The starting design is a 93-residue minibinder that rests its second and third helices against a mostly helical face of the toxin HigB-1.

Target sequence: MIKTFSDKSTKEFWDTGKSQRMPPANLRKASKKKLAMLNSATRLEDLRIPRGNRLEELHHDRRGQHSIAINDQFRVCFVWRDGDAYDVEITDYH

Starting design: GVYRLARELREVTKRLHREFLRRHPRLSEEDLAFARQSHAFAMDAIEEVLADPDADAESYEELGDQVYVFMSGPMKRQGDPGAEELERYLASR

Here is the predicted structure of the unmutated complex.
């Protein structure tokens, strides 16, 4: 399950369905779906399906994080620990 | 075709959710909300495929994956057999 967020915008969006800038209004539905998948997962490997998630281990300044794709531009980044997701953030990621 | 499979999955998903709630009548408010939200996302995914005039076999495969992830979350947290049942159903296609 999602336990913590790394930014207020992602948390507000998850709690209320509303966003000012992140996610963009046209991506609210897709973003909520990906957050819901992250919340439903019980193991990190559950997020390898569907393949369009493009589950990825991140490196450098995001070492220890993973991401799943909302689309080609936006991703949900998170830390996975003991069956839960922490520091969850929707970010613009090229 | 894909629409018949999606309609069948819709009925299986409804049944598994109903049976899950029956087997777990004392869920906390948090766990009940989680189960209901997960079910709603699974149903929304199914309805999207049913409304898509261009849906194909790949659309159904992706749908099955989405429904499994959504439905299995609440079920696995309670040790409910519905997660394994859904997995077998999807594998049998």
């Amino acid at each position: 399950m999602i336990k913590t967020f790394s930014d207020k915008s992602t948390k507000e969006f998850w709690d209320t369905g509303k966003s000012q800038r992140m996610p963009p209004a046209n991506l609210r539905k897709a973003s909520k779906k990906k957050l819901a998948m992250l919340n439903s997962a019980t193991r990190l490997e559950d997020l390898r399906i569907p393949r369009g998630n493009r589950l990825e281990e991140l490196h450098h300044d995001r070492r220890g994080q993973h991401s799943i794709a909302i689309n080609d531009q936006f991703r949900v980044c998170f830390v996975w620990r003991d069956g839960d997701a922490y520091d969850v953030e929707i970010t613009d990621y090229h | 075709g894909v629409y018949r499979l999606a309609r069948e999955l819709r009925e299986v998903t409804k049944r598994l959710h109903r049976e899950f709630l029956r087997r777990h009548p004392r869920l906390s408010e948090e766990d009940l909300a989680f189960a209901r939200q997960s079910h709603a996302f699974a149903m929304d995914a199914i309805e999207e495929v049913l409304a898509d005039p261009d849906a194909d076999a790949e659309s159904y495969e992706e749908l099955g994956d989405q429904v499994y992830v959504f439905m299995s979350g609440p079920m696995k947290r309670q040790g409910d057999p519905g997660a394994e049942e859904l997995e077998r159903y999807l594998a049998s296609r």

The binder's helix 2 runs from the target's M1 and S40 toward its K29 and K33, while helix 3 covers the target's A36, M37, I49 and P50. All structures and binding outcomes here come from prediction, and none has been measured.

The first step is F70→L, in helix 3. Is this variant expected to bind better or worse than the starting design?

Prediction: Better. Leucine keeps the phenylalanine's contacts with the target's A36 and M37 but no longer reaches its K33. The binder's Q66 loses a hydrogen bond to that lysine, while its E48 settles against target K29. A smaller, more flexible hydrophobic side chain may fit this patch more easily. L70 is carried forward.

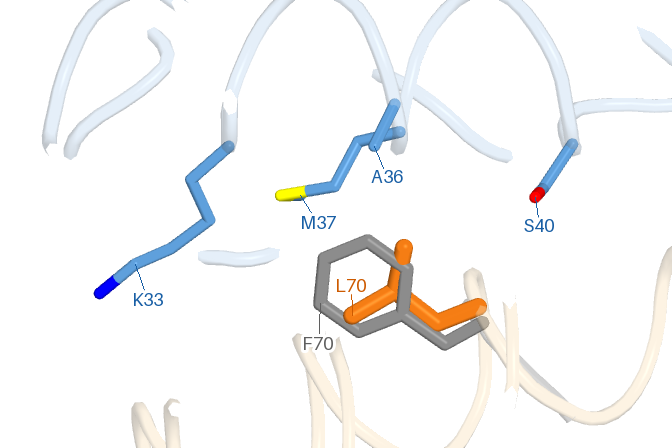
F70→L beside target K33, A36, M37 and S40, with the old side chain in gray, the new one in orange and target residues in blue. Only one of the repeated predictions is pictured each time, with dashes for its possible hydrogen bonds; some don't hold up in repeat predictions, and the text doesn't count them.

Is G73→D, also in helix 3, predicted to make a better binder?

Prediction: No, a far worse one. Glycine only grazes the target's S40 and T42, and with aspartate the binder cannot be placed reliably. There may be too little room for a side chain.

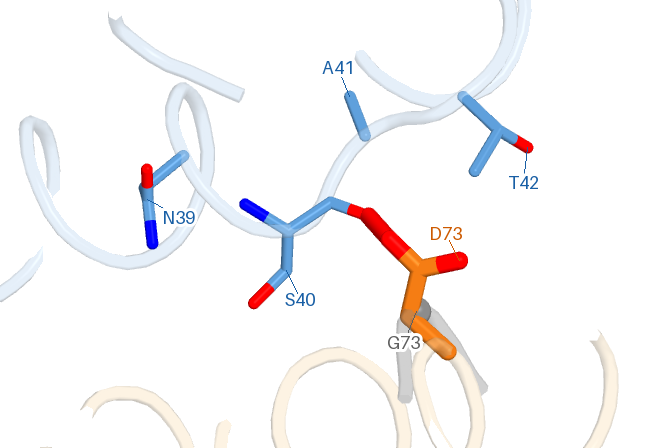
G73→D near target N39, S40, A41 and T42.

Does the modelled binding get tighter or looser after G73→H?

Prediction: Much looser. Again no dependable complex emerges. Histidine and aspartate differ greatly in chemistry, so their shared result suggests crowding near the target's S40 and T42. G73 stays.

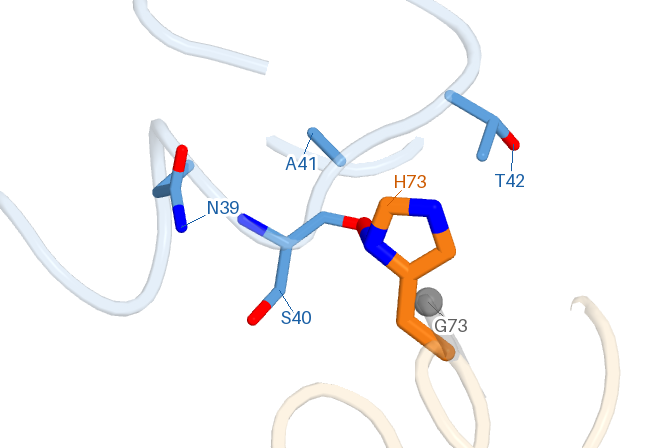
G73→H near target N39, S40, A41 and T42.

Would you expect D44→A, in helix 2, to improve on the best design so far?

Prediction: No, it is a poorer binder. Aspartate brushes the target's K29, whereas alanine has no lasting contact, and the binder's E48 stops resting against that lysine. A negative charge near it may help even without close contact.

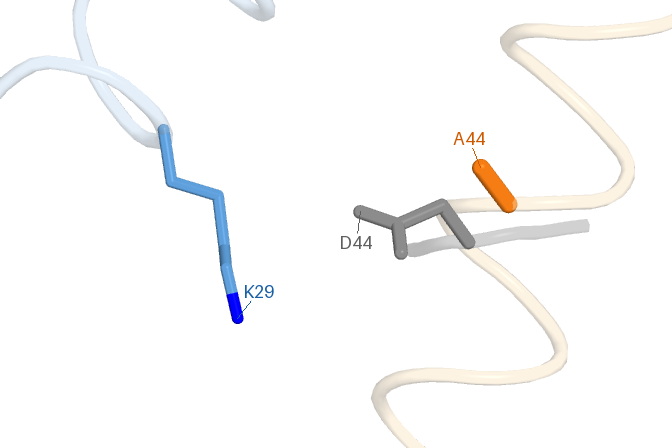
D44→A beside target K29.

If E62→F, in helix 3, were the only change, would predicted binding stay the same?

Prediction: No, it would decrease. Glutamate lies against the target's P50, but phenylalanine only skims the neighbouring R51, and nearby binder residues exchange contacts on target I49 and P50. The ring seems to find no pocket to make up for the lost acid.

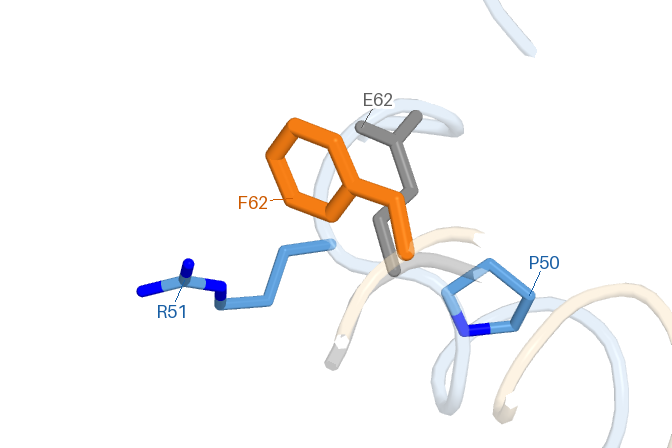
E62→F with target P50 and R51.

Is computed binding gained or reduced with E48→F, in helix 2?

Prediction: Reduced. Glutamate forms salt bridges with the target's K29 and K33, while phenylalanine finds no stable partner. New hydrogen bonds from the binder's E62 and Q66 apparently cannot replace that charge pairing.

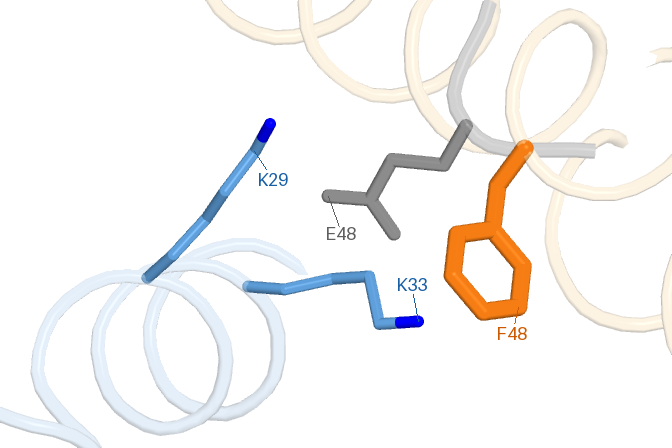
E48→F with target K29 and K33.

Suppose you are considering F41→V, in helix 2. Should you expect better or worse binding?

Prediction: Better. Phenylalanine touches the target's K32 and A36, and valine touches its K33 and A36. The binder's Q66 now also leans on target K33, although its K76 loses a salt bridge to target D46. The smaller side chain may let the helices seat more comfortably. V41 is kept.

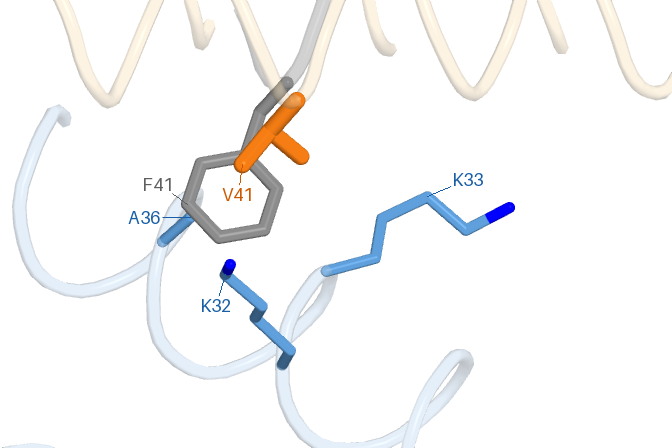
F41→V beside target K32, K33 and A36.

Is the S38→Y variant, changed in helix 2, predicted to be the better binder?

Prediction: No, it is comparable. Serine hydrogen-bonds to the target's S40. Tyrosine spreads over target A36, N39 and S40 and hydrogen-bonds to N39, and polar links form elsewhere. However, the binder's F34 loses target N39 and S40, and its Q37 loses target W14. Gains and losses seem to cancel, and S38 stays.

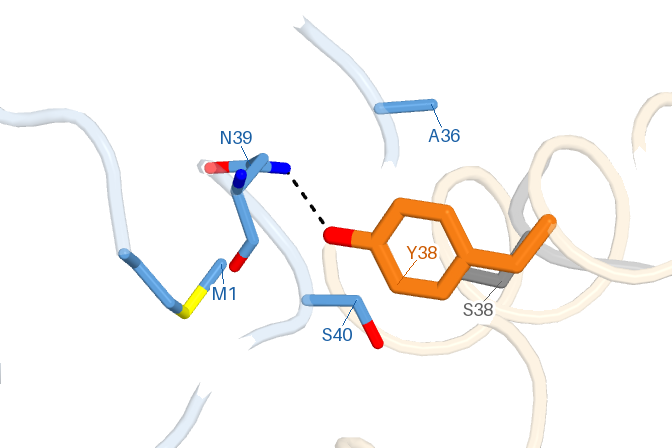
S38→Y among target M1, A36, N39 and S40.

Tighter or looser modelled binding after D65→G, in helix 3?

Prediction: Tighter. Aspartate sits against the target's I49 and P50, which glycine hardly reaches. The binder's Y68 takes over from V69 on target I49, and its K76 gains a hydrogen bond to target T42 and recovers the salt bridge to D46. Removing a charge from a nonpolar patch plausibly outweighs glycine's usual cost to a helix. G65 is carried forward.

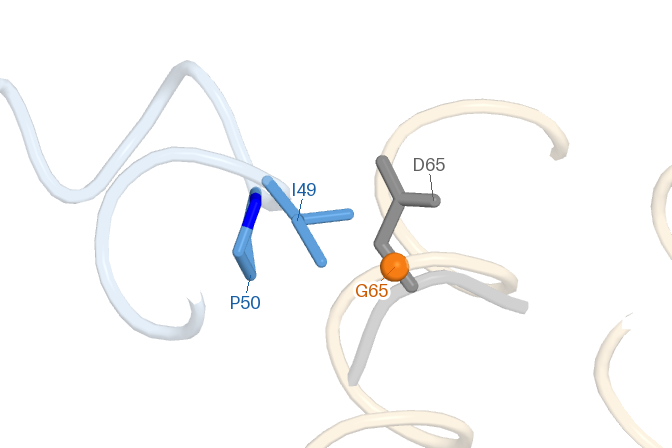
D65→G beside target I49 and P50.

Is the E62→W version expected to surpass the best design so far?

Prediction: No, it is a poorer binder. By now glutamate both touches the target's P50 and hydrogen-bonds to the backbone of its R51 and G52. Tryptophan lies against the latter two without those bonds, suggesting that this site values polar partners over aromatic bulk.

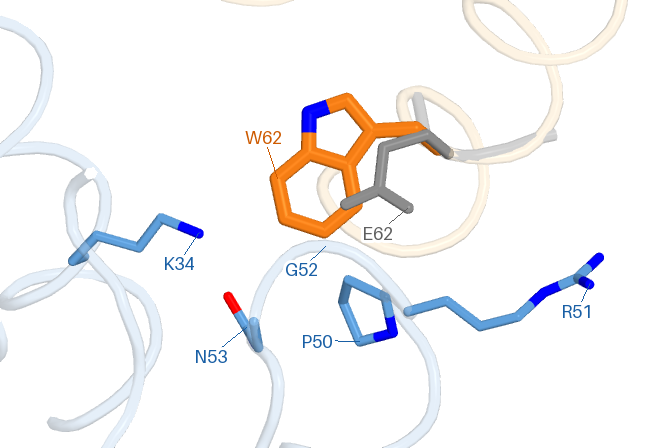
E62→W with target K34, P50, R51, G52 and N53.

With G73→Q as the only difference, would computed binding remain the same?

Prediction: No, it would fall sharply. Glutamine presses on the target's S40 and T42, which glycine only grazes, and hydrogen-bonds to T42. Yet the binder's F34 loses target M1 and N39, and its E48 loses the salt bridge to target K29. A side chain here probably pushes the rest of the interface out of position.

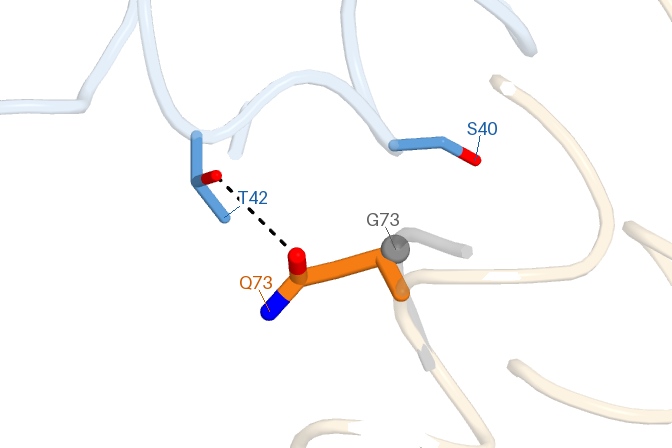
G73→Q beside target S40 and T42.

Is predicted binding gained or reduced with E62→D?

Prediction: Neither, it is about the same. Aspartate gives up the target's P50 but keeps the hydrogen bonds to the backbone of its R51 and G52. Despite some contacts lost elsewhere, the acidic group appears to be enough. E62 stays.

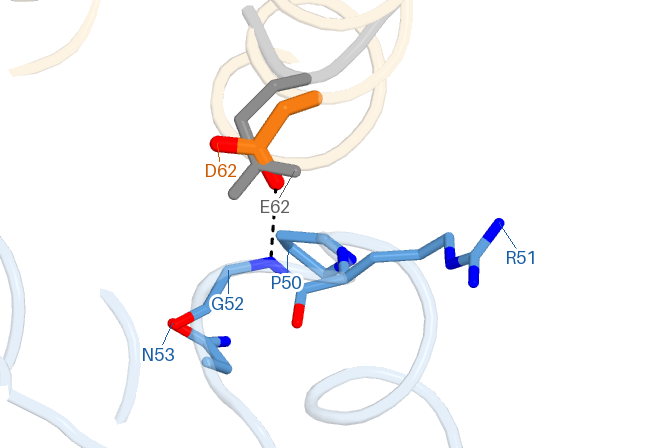
E62→D with target P50, R51, G52 and N53.

Is E85→R, in helix 4, expected to bind better or worse than the best design so far?

Prediction: Neither, really. Neither side chain keeps contact with the target, which likely explains why reversing the charge matters so little. The substitution is not kept.

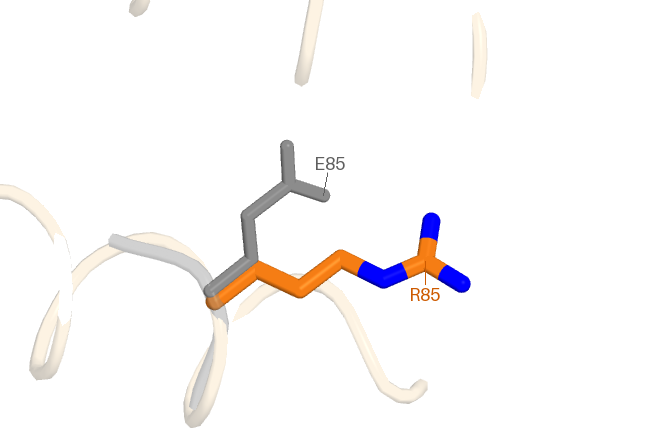
E85→R, with no target residue near enough to draw.

Is F34→L, in helix 2, predicted to give the better binder?

Prediction: No, a comparable one. Leucine holds on to the target's M1 and N39 but not its S40. The binder's E30 picks up target M1, while helix 3 sheds some contacts. The aromatic ring seems dispensable, though F34 is retained.

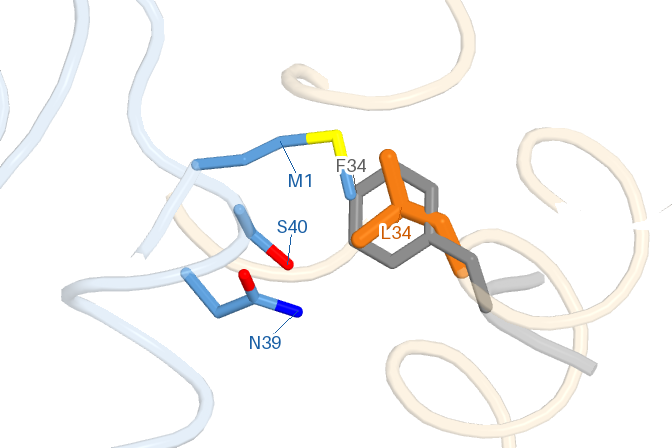
F34→L beside target M1, N39 and S40.

Does V69→R, in helix 3, tighten or loosen the modelled binding?

Prediction: It loosens it. Valine nestles among the target's M37, A41, D46 and P50. Arginine adds a salt bridge and a hydrogen bond to D46 but leaves A41 and P50, and the binder's S38, E48 and E62 each lose a polar link. The long side chain seems to disturb the wider fit.

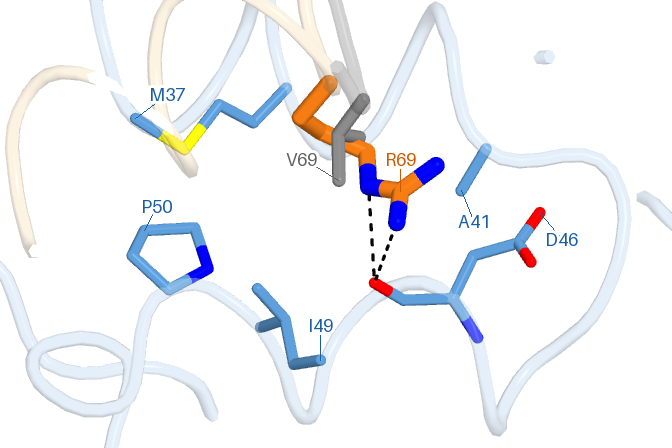
V69→R among target M37, A41, D46, I49 and P50.

Would you expect Q37→V, in helix 2, to outdo the best design so far?

Prediction: No, they are on par. Glutamine rests on the target's W14, while valine makes no persistent contact, and the binder's R77 loses its hydrogen bond to the backbone of target A41. Neither interaction appears decisive. Q37 stays.

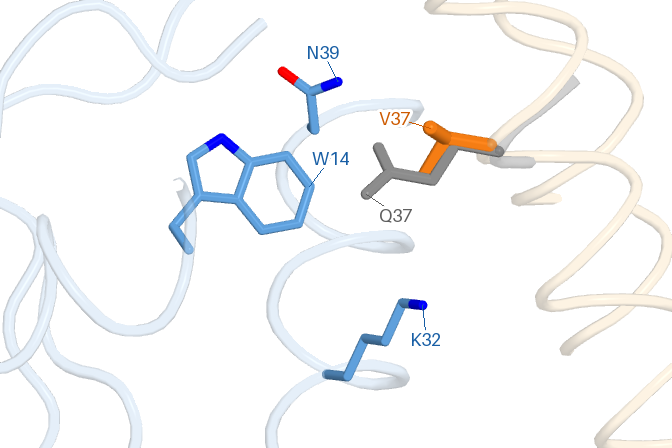
Q37→V with target W14, K32 and N39.

If L70→A were the sole substitution, would predicted binding hold steady?

Prediction: No, it would drop steeply. Leucine covers the target's A36 and M37, and its backbone hydrogen-bonds to target S40. With alanine there is no trustworthy bound arrangement to inspect, but a methyl group is probably too small to fill this hydrophobic site.

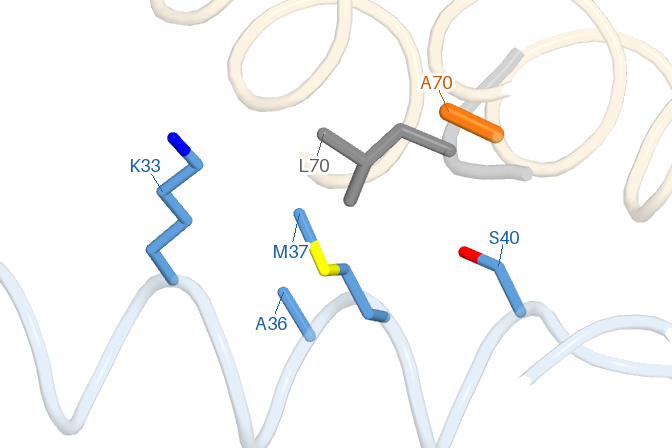
L70→A beside target K33, A36, M37 and S40.

Is computed binding gained or reduced with K76→R, in helix 3?

Prediction: Neither, it is essentially unchanged. Both side chains touch and hydrogen-bond to the target's T42, form a salt bridge with its D46 and sit near the like charge of its R43. Either positive residue seems to serve, and K76 stays.

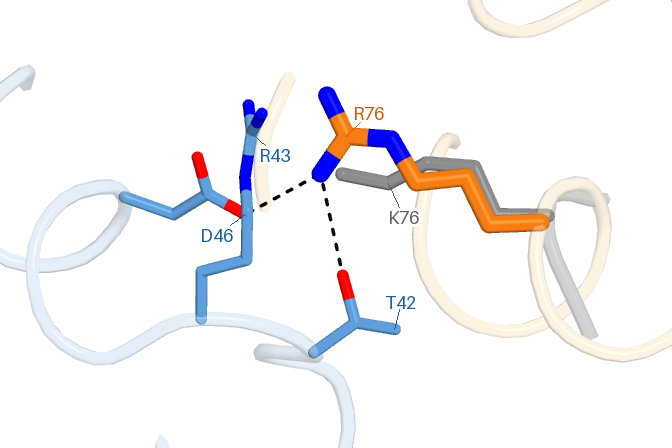
K76→R with target T42, R43 and D46.

The best design overall combines F70→L, F41→V and D65→G. It is predicted to bind far better than the start, and its interface is modelled with confidence.

Final design: GVYRLARELREVTKRLHREFLRRHPRLSEEDLAFARQSHAVAMDAIEEVLADPDADAESYEELGGQVYVLMSGPMKRQGDPGAEELERYLASR

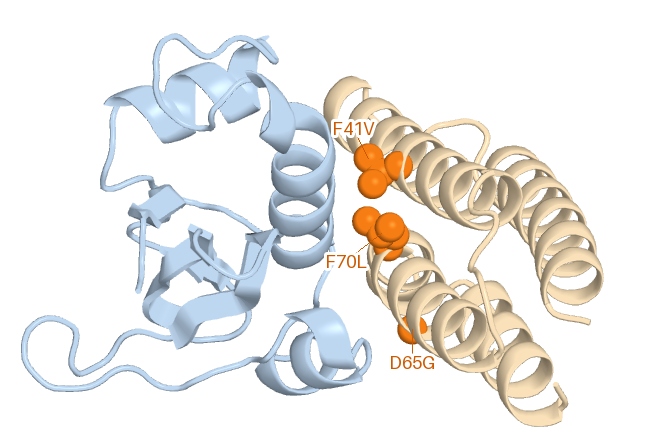
The whole final complex, with the target in pale blue, the binder in pale orange and the side chains that differ from the start as orange spheres.

Against HigB-1, the predictions favor a centre of modest hydrophobic side chains, with the binder's V41, V69 and L70 over the target's A36 and M37. At binder position 70, leucine does better than phenylalanine and far better than alanine. Glycine is favored over aspartate at 65, and over everything tried at 73.

Around that centre, the predictions favor matched polar groups on the binder: acids at 44 and 48 facing the target's K29 and K33 patch, either acid at 62 for the backbone of target R51 and G52, and lysine or arginine at 76 for target D46. Binder positions 34, 37, 38 and 85 tolerate the substitutions tried. The changes to avoid, on these predictions, are aromatic rings at 48 or 62, arginine at 69, a very small side chain at 70 and added bulk at 73, even when the new residue makes attractive contacts of its own.